Side-chain changes in a nanobody against a halobacterial DUF4352 protein

Target, a DUF4352 domain-containing protein from Halobacteria: MGDPGTSGTSDGTSGTSDGTSGTSDGTSGTSDGTSGDNNVRTHQMGESFTVGDEGQSIEYNVQDAYSTSYISGPIERQEADGQYIILTLSMENVGDESVDITTNHFTMVDSQDRTFDASSEQTLWVESDPRIQVEGVSFEQLQPGITTEGAVVFQVPEGASEIQFKVEPTGPFSNADEHYVELELEQLEE

Starting nanobody (VHH): QVQLVESGGGLVRTGGSLRLSCAASGSINPYYFFKWYRQAPGLQREWIATIFNPDGPRYASSVEGRFTGSRENEETVYLYLNNLEPEDTAVYYCEVVDLLRLRRYWGQGTQVTVSS

Backbone model:
């Protein structure tokens, strides 16, 4: 009975199983799920996709997705409560305005519709882990035409399955399409 | 608080070498590691090196093989710039990442100018 406001997810977004992601009302080949007010778009790792509109548009490409029980540090390692998932991704500002990049636009969703925010703490710690060759995403203003790569860290329960990465627009836009990436996790050597 | 002072910049000819240093002071702890960045006029700041202890440094591909980072002690790191080219002209910044306090600290930068 204690379910009000538990996940912050609305009923229409629970599980994304509404069929909005596979449902098309004449969607043509460049976009999946273009029916309805907001479309759910599901992408694969290695696929470039654009989030945002009007001049604040970022093209994302999720390059790698790792799982590990710890993140190395200079003296001691940070043990996960559950597991860490470390994404590496590229981001290109394909709009004509500068865009503020933070981890606040990144979420993970598992098969039970639980959501997990990016961990800014572990995203900072990952910069000390030699297994990861990309810098952690930090607050930075990305200029038009510039591409950057970054790592983002999430902590999820052990055994969480069918994890998807969700990317939200960087601007103040409402009613934007929802963008998800299906992940193929690779366990980092421990 | 941590304060960083970079030094060692200057004017050199193409093919020359410089040694930059970064000195940290204030509330030092063992959870520090150092990074070097540079920023040319009108361009976005570029990461160029991360200096760990005990692991070896990590470099951006644009400078690998020409630049070498080292850590003198807990408070001081160096960046050796070799075989410099005009494209290396920039202000070079030191950053300390403090994993205990979850903070970043930046220096004021030191100018490197490489003439043809």
């Amino acid at each position: 009975m204690g379910d009000p406001g538990t996940s912050g997810t609305s009923d229409g977004t629970s599980g994304t199983s509404d069929g909005t992601s596979g449902t098309s009302d004449g969607t043509s080949g460049t976009s999946d799920g273009t029916s309805g007010d907001n479309n759910v778009r599901t992408h694969q790792m290695g696929e470039s996709f654009t989030v945002g509109d009007e001049g604040q548009s970022i093209e994302y490409n999720v390059q790698d997705a790792y799982s590990t029980s710890y993140i190395s540090g200079p003296i001691e390692r940070q043990e996960a409560d559950g597991q860490y998932i470390i994404l590496t991704l590229s981001m290109e500002n394909v709009g004509d305005e500068s865009v503020d990049i933070t981890t606040n636009h990144f979420t993970m969703v598992d098969s039970q519709d639980r959501t997990f925010d990016a961990s800014s703490e572990q995203t900072l710690w990952v910069e000390s882990d030699p297994r990861i060759q990309v810098e952690g995403v930090s607050f930075e203003q990305l200029q038009p035409g510039i591409t950057t790569e970054g790592a983002v860290v999430f902590q999820v329960p052990e055994g969480a399955s069918e994890i998807q990465f969700k990317v939200e627009p960087t601007g103040p836009f409402s009613n934007a399409d929802e963008h998800y990436v299906e992940l193929e996790l690779e366990q980092l050597e421990e | 608080q941590v304060q960083l002072v970079e030094s060692g910049g200057g004017l050199v000819r193409t093919g020359g070498s410089l040694r930059l240093s970064c000195a940290a002071s204030g509330s030092i702890n063992p959870y520090y590691f150092f990074k070097w960045y540079r920023q040319a006029p009108g361009l976005q700041r570029e990461w160029i090196a991360t200096i760990f202890n005990p692991d070896g440094p990590r470099y951006a591909s644009s400078v690998e093989g020409r630049f070498t980072g080292s850590r003198e002690n807990e408070e001081t790191v160096y960046l050796y710039l070799n075989n410099l080219e005009p494209e290396d002209t920039a202000v070079y910044y030191c950053e300390v990442v403090d994993l205990l306090r979850l903070r970043r600290y930046w220096g004021q930068g030191t100018q490197v100018t490489v003439s043809s």

The site centered on a helical stretch of the target bearing E121, L124, W125, E127 and S128, flanked by one loop with P74, I75 and E76 and another with P130, I132 and E135. It offered nonpolar patches among many acidic groups. Numbering is sequential along each chain, not an antibody scheme, and all substitutions are in the nanobody. Every structure and outcome here came from prediction, with nothing measured at the bench.

Mutant 1. F52->T and G56->Y changed CDR2, where F52 had rested against target E127 and S128 and G56 had made no lasting contact. The predicted effect was positive, and this became the running best. The nanobody settled differently: T52 kept S128, Y56 lay against target P130, and nanobody T50 gained a hydrogen bond to target E135. Aromatic rings pair well with proline, and a small polar residue may suit S128, but the contributions could not be separated.

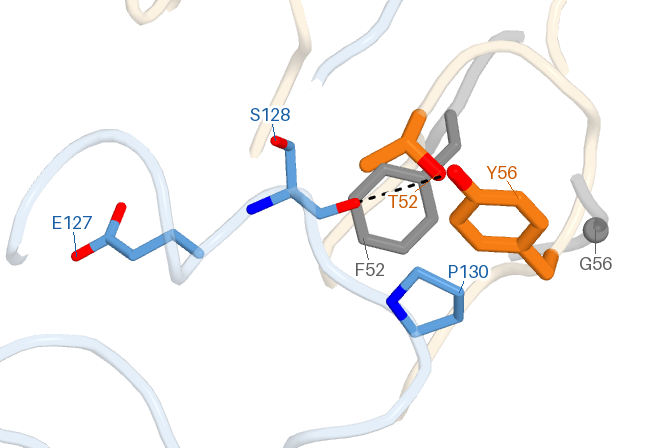
F52->T and G56->Y with target E127, S128 and P130; in close-ups, old side chains are gray, new ones orange and target residues blue. Throughout, dashed lines are the polar contacts of just the one model drawn; some don't hold up in repeat predictions, and the text doesn't count them.

Mutant 2. Y31->M in CDR1 came with N53->T in CDR2. Y31 had contacted target I75, E76 and W125, hydrogen bonding to E76, while N53 had only grazed P74. The pair was predicted to strengthen binding and was carried forward. The binding orientation moved again, and M31 gave up the hydrogen bond but added P74 to the tyrosine's contacts. T53 stayed marginal. Flexible methionine may fit this uneven, largely nonpolar patch better than a rigid ring.

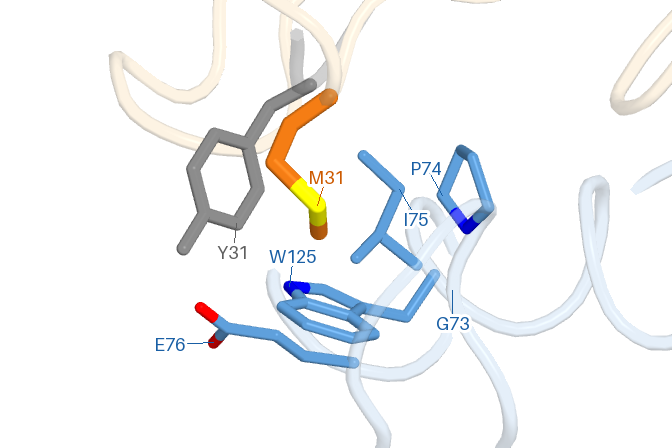
Y31->M with target G73, P74, I75, E76 and W125, the old binder laid onto the new pose.

Mutant 3. F33->G in CDR1 was combined with T52->V. F33 had sat against target P74, E127 and S128, and T52 against S128. The calculation strongly disfavored this mutant. No reliable binding arrangement emerged, so its contacts could not be read. Deleting a central ring probably left a cavity, although valine also removed a hydroxyl beside S128.

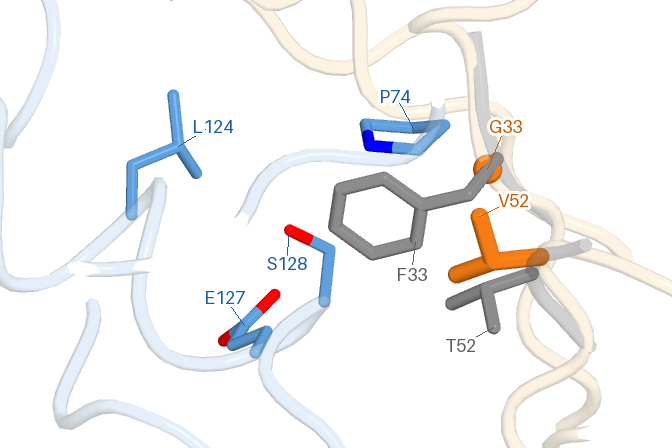
T52->V and F33->G with target P74, L124, E127 and S128, the mutant laid onto the earlier design's pose.

Mutant 4. P30->V and M31->W altered neighbors in CDR1. P30 had touched target I75, and M31 had spanned P74, I75, E76 and W125. Binding was predicted to weaken. V30 still reached I75, but W31 retained only E76 and W125. The bulky indole seemed unable to follow the loop as methionine had, and losing proline may also have loosened CDR1.

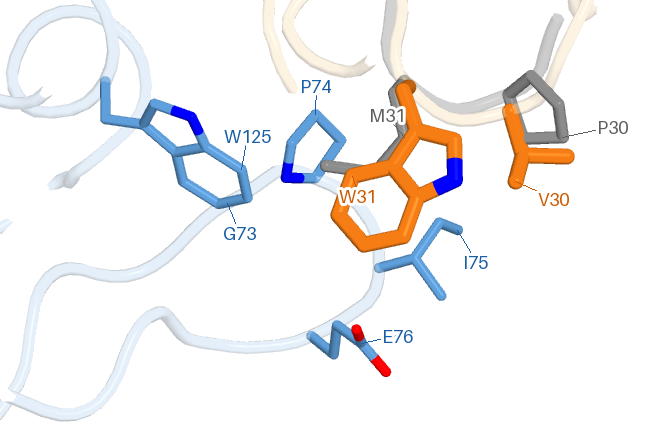
M31->W and P30->V with target G73, P74, I75, E76 and W125.

Mutant 5. T50->N in CDR2 accompanied R104->F in CDR3. T50 had hydrogen bonded to target E135, and R104 had formed a salt bridge with E127. The predicted effect was strongly negative. N50 merely brushed E127, and F104 lay against L124. Nanobody Y37 gained a hydrogen bond to E135, but R58 lost a salt bridge to it and L102 lost L124. The new nonpolar contact was probably a poor exchange for polar partners to these glutamates.

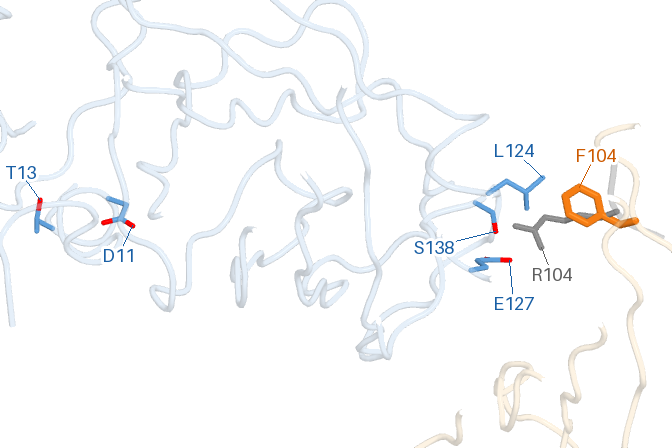
R104->F with target D11, T13, L124, E127 and S138.

Mutant 6. Y56->F and L102->Y replaced the tyrosine against target P130 and a CDR3 leucine against E121 and L124. This combination was disfavored by the calculation. F56 kept P130, and Y102 kept the leucine's partners while adding W125. The contacts did not explain the result, but they showed that touching more of the target need not improve a design.

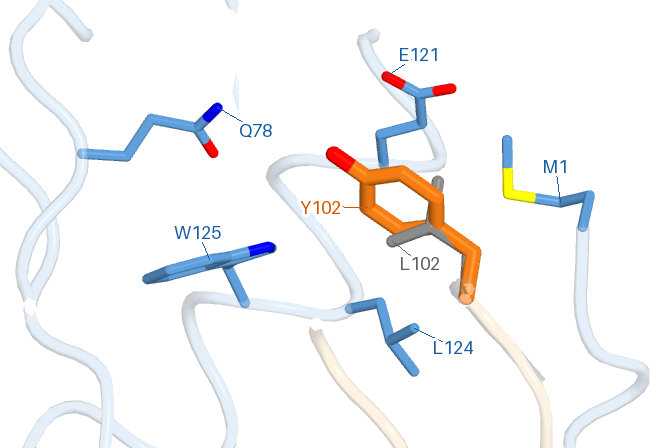
L102->Y with target M1, Q78, E121, L124 and W125.

Mutant 7. M31->Y was paired with L102->V. M31 had covered target P74 through E76 and W125, and L102 had met E121 and L124. The substitutions were predicted to weaken binding. Y31 regained its hydrogen bond to E76 and touched W125, but missed P74 and I75, while V102 kept the leucine's partners. This fitted the idea that nonpolar coverage at 31 matters more than the hydrogen bond, though the shorter valine may have contributed.

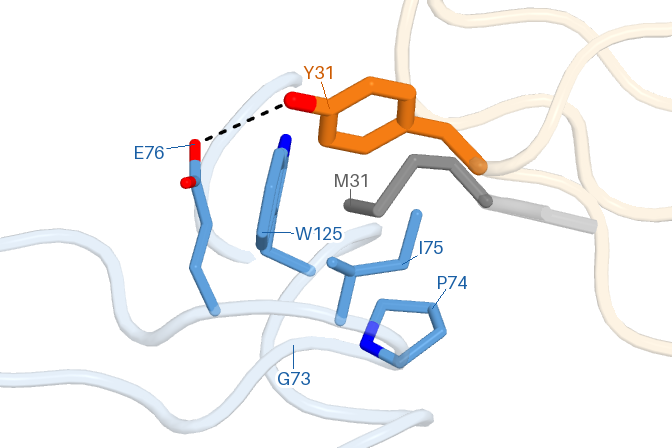
M31->Y with target G73, P74, I75, E76 and W125.

Mutant 8. M31->R and F33->L both fell in CDR1, where M31 had bridged the target's P74 to E76 segment and W125, and F33 had contacted P74, E127 and S128. The predicted effect was large and negative. R31 formed a salt bridge with E76 and kept W125 but left P74 and I75, and L33 also let go of P74. A matching charge apparently could not make up for uncovering that nonpolar surface.

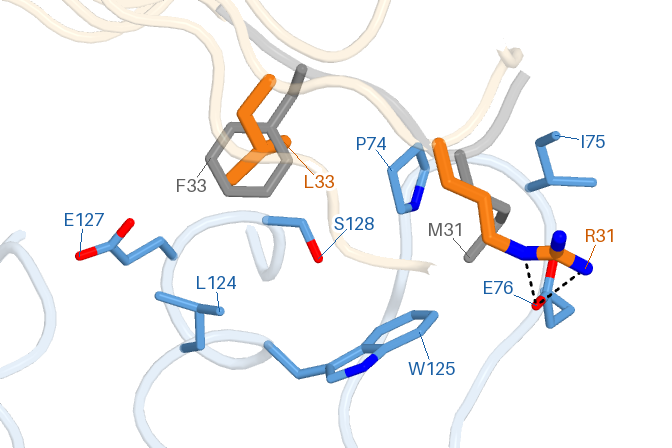
M31->R and F33->L with target P74, I75, E76, L124, W125, E127 and S128.

Mutant 9. F33->Y came with R103->Q in CDR3. F33 had lain against target P74, E127 and S128, whereas R103 had only skimmed L124. Binding was predicted to weaken greatly. Y33 preserved the ring's contacts and added hydrogen bonds to E127 and the L124 backbone, yet Q103 made no persistent contact and nanobody L102 lost L124. The added hydroxyl may have crowded the helix, or removing a positive charge near an acidic target may have been costly.

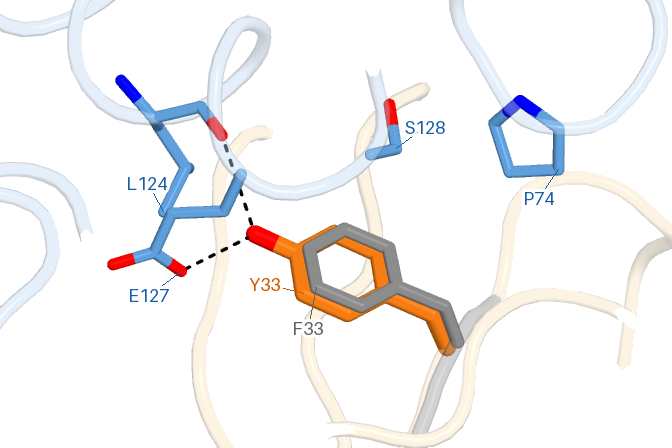
F33->Y with target P74, L124, E127 and S128.

Mutant 10. F33->D and K35->R changed the ring against target P74, E127 and S128 and the lysine that formed salt bridges with E127 and E135. The calculation heavily disfavored the pair. It could not place the nanobody with confidence. Aspartate would remove the ring and put a negative charge beside E127, a likely problem, although the bulkier arginine could also have fitted poorly.

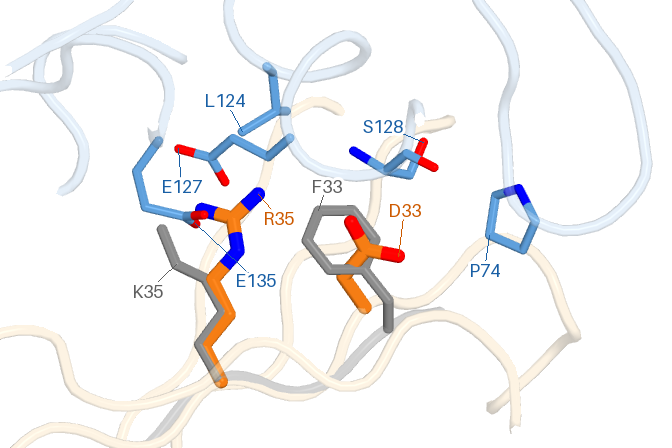
K35->R and F33->D with target P74, L124, E127, S128 and E135, the mutant laid onto the earlier design's pose.

Mutant 11. T52->F and L102->V replaced the threonine touching target S128 and the leucine touching E121 and L124. The predicted effect was sharply negative. Both new residues kept the same partners, so the contacts offered no explanation. L102->V had also appeared in mutant 7, with a smaller penalty, which hinted that a large ring at 52 was unwelcome. The accompanying substitutions differed, however, so neither was isolated.

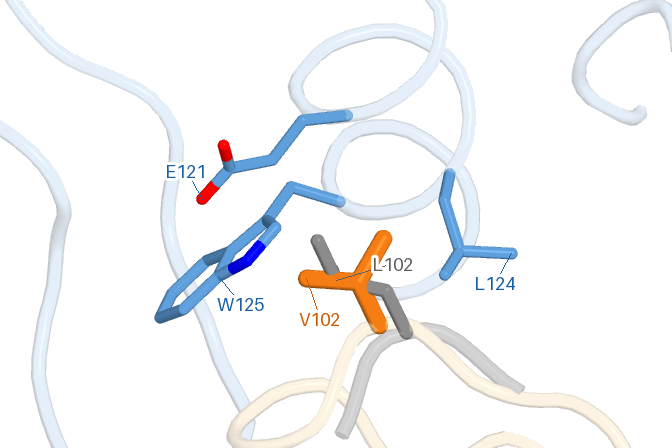
L102->V with target E121, L124 and W125.

Mutant 12. Y32->S in CDR1 was made with D55->E in CDR2. Y32 had been at the fringe of target P74, and D55 had had no regular partner. The calculation favored this mutant, making it the running best. S32 and E55 stayed just as peripheral. Elsewhere, framework W47 gained a hydrogen bond to target E135, while R58 lost Q133 and its E135 salt bridge, and L99 lost P74. Any benefit was presumably indirect, perhaps through loop shape.

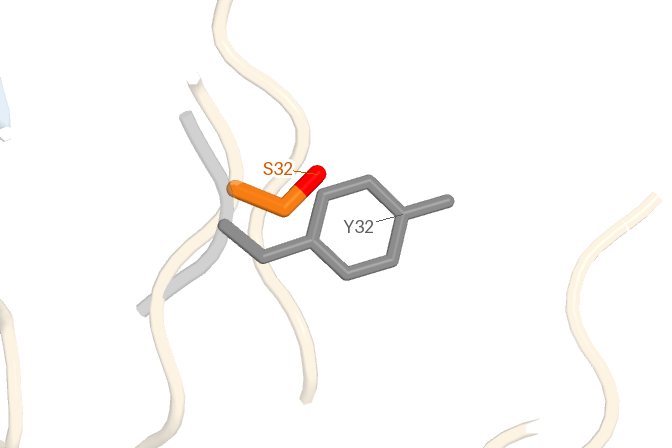
Y32->S, with no target residue close enough to be drawn.

Mutant 13. R58->P in CDR2 was combined with Y105->H in CDR3. R58 had hydrogen bonded to the backbone of target E127 and I132, and Y105 had had no consistent contact. The pair was predicted to weaken binding severely. No dependable complex was obtained. Proline cannot donate those hydrogen bonds and may have distorted the nanobody's own backbone, making it the likelier cause.

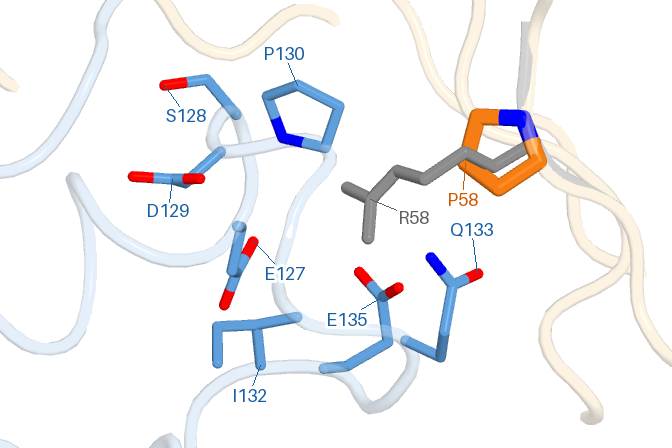
R58->P with target E127, S128, D129, P130, I132, Q133 and E135, the mutant laid onto the earlier design's pose.

Mutant 14. R58->Y and L99->N replaced the arginine holding the target backbone at E127 and I132 and a CDR3 leucine resting on L124 and W125. Here the predicted effect was strongly negative. The nanobody's placement was again uncertain. Tyrosine lacks arginine's charge and multiple hydrogen bond donors, and asparagine is a poor match for a hydrophobic patch, so either could have been responsible.

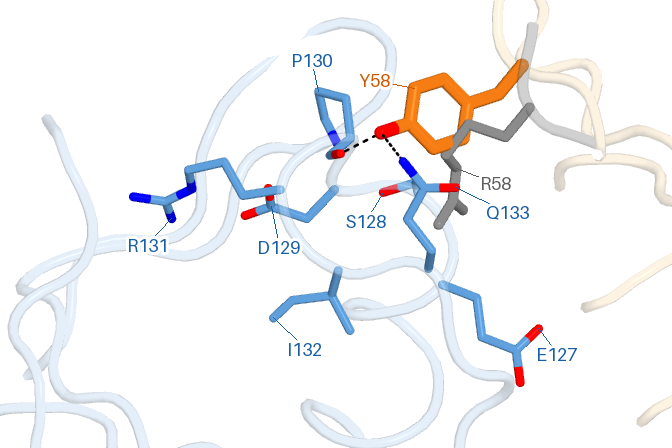
R58->Y with target E127, S128, D129, P130, R131, I132 and Q133.

Mutant 15. L99->I and Y105->Q both lay in CDR3. L99 had contacted target L124 and W125, while Y105 had not engaged the target steadily. The mutant was strongly disfavored by the calculation. I99 kept both partners and added P74, Q105 stayed unengaged, and nanobody L102 lost L124. Isoleucine's branching near the backbone, or the loss of support from Y105, may have shifted CDR3 on the helix.

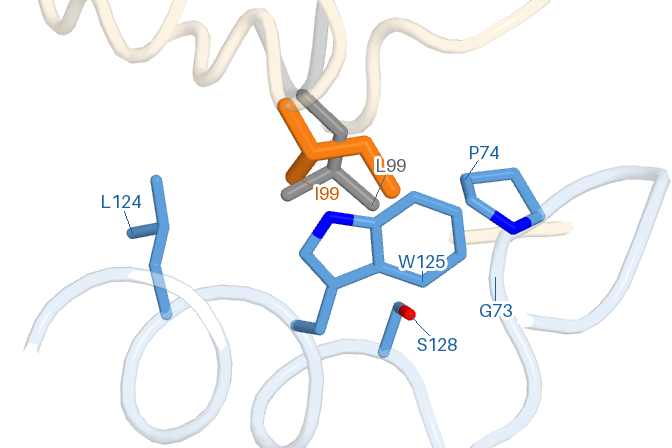
L99->I with target G73, P74, L124, W125 and S128.

Mutant 16. S32->F and T50->G changed residues with only slight contacts, S32 to target P74 and T50 to E127 and E135. A large weakening of binding was predicted. F32 remained marginal, G50 lost touch, and the nanobody repositioned. Its L99 gained P74, but F33 lost that contact and W47 lost its hydrogen bond to E135. These peripheral positions may have helped set up the residues that met the target directly.

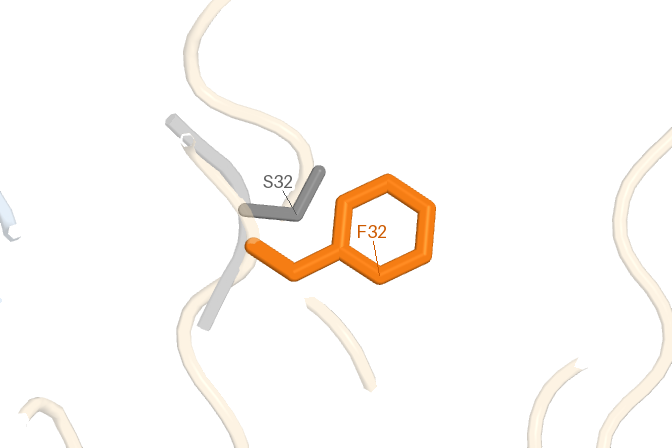
S32->F, with no target residue close enough to be drawn.

Mutant 17. F33->L was paired with T53->S. F33 had contacted target P74, E127 and S128, and T53 had just reached P74. The predicted effect was negative. Neither new residue held P74, though L33 kept E127 and S128. Nanobody L99 picked up P74 and R58 regained Q133 and the E135 salt bridge, but the M31 contact with E76 and the hydrogen bonds from W47 to E135 and R58 to I132 disappeared. As in mutant 8, leucine seemed too small to replace the ring.

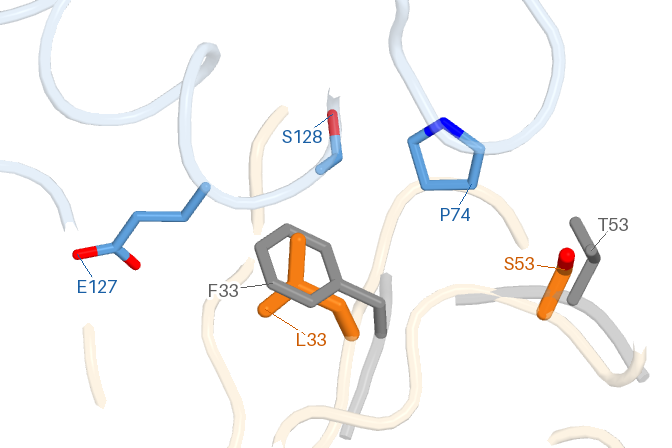
F33->L and T53->S with target P74, E127 and S128.

The best design overall was mutant 12, which carried Y31->M, Y32->S, F52->T, N53->T, D55->E and G56->Y. The calculation favored it far above the start and modelled its interface confidently.

Final nanobody: QVQLVESGGGLVRTGGSLRLSCAASGSINPMSFFKWYRQAPGLQREWIATITTPEYPRYASSVEGRFTGSRENEETVYLYLNNLEPEDTAVYYCEVVDLLRLRRYWGQGTQVTVSS

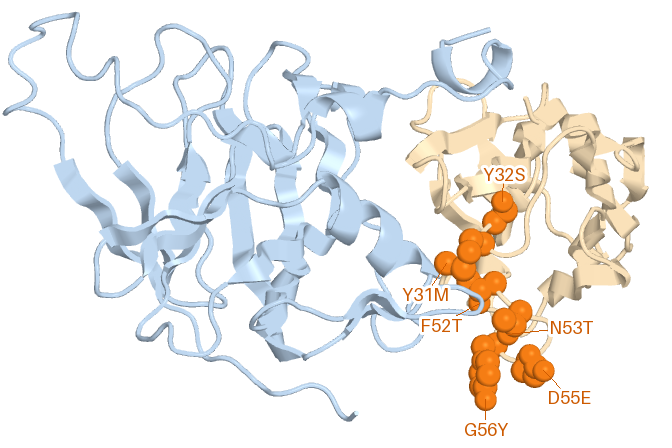
The whole final complex, with the target pale blue, the binder pale orange and side chains differing from the start as orange spheres.

For this target, the predictions favor close nonpolar contact alongside positive charges aimed at its glutamates, although paired substitutions make each individual preference an inference. On the nonpolar side, they favor a flexible methionine at nanobody position 31 across target P74, I75, E76 and W125, and phenylalanine at 33 against P74, E127 and S128. Aliphatic V97, L99 and L102 cover target L124, with the leucines extending to W125 and E121 respectively.

On the polar side, the favored design keeps K35 paired with target E127 and E135, R104 with E127, and R58 with the backbone of E127 and I132. Framework W47 hydrogen bonds to E135, and Q44 meets E140 and L142. Small threonine suits position 52 beside S128. Y56 arrived in a favored mutant and lay against P130, but was not among the final design's main contacts.

The predictions argue against aromatic or charged residues at 31, smaller, acidic or hydroxyl-bearing replacements for F33, and removing R58 or R104. Even conservative changes to the CDR3 leucines appeared only in disfavored mutants, as did changes to T50. An extra hydrogen bond or salt bridge was not enough when the nonpolar fit around target P74 or L124 was lost.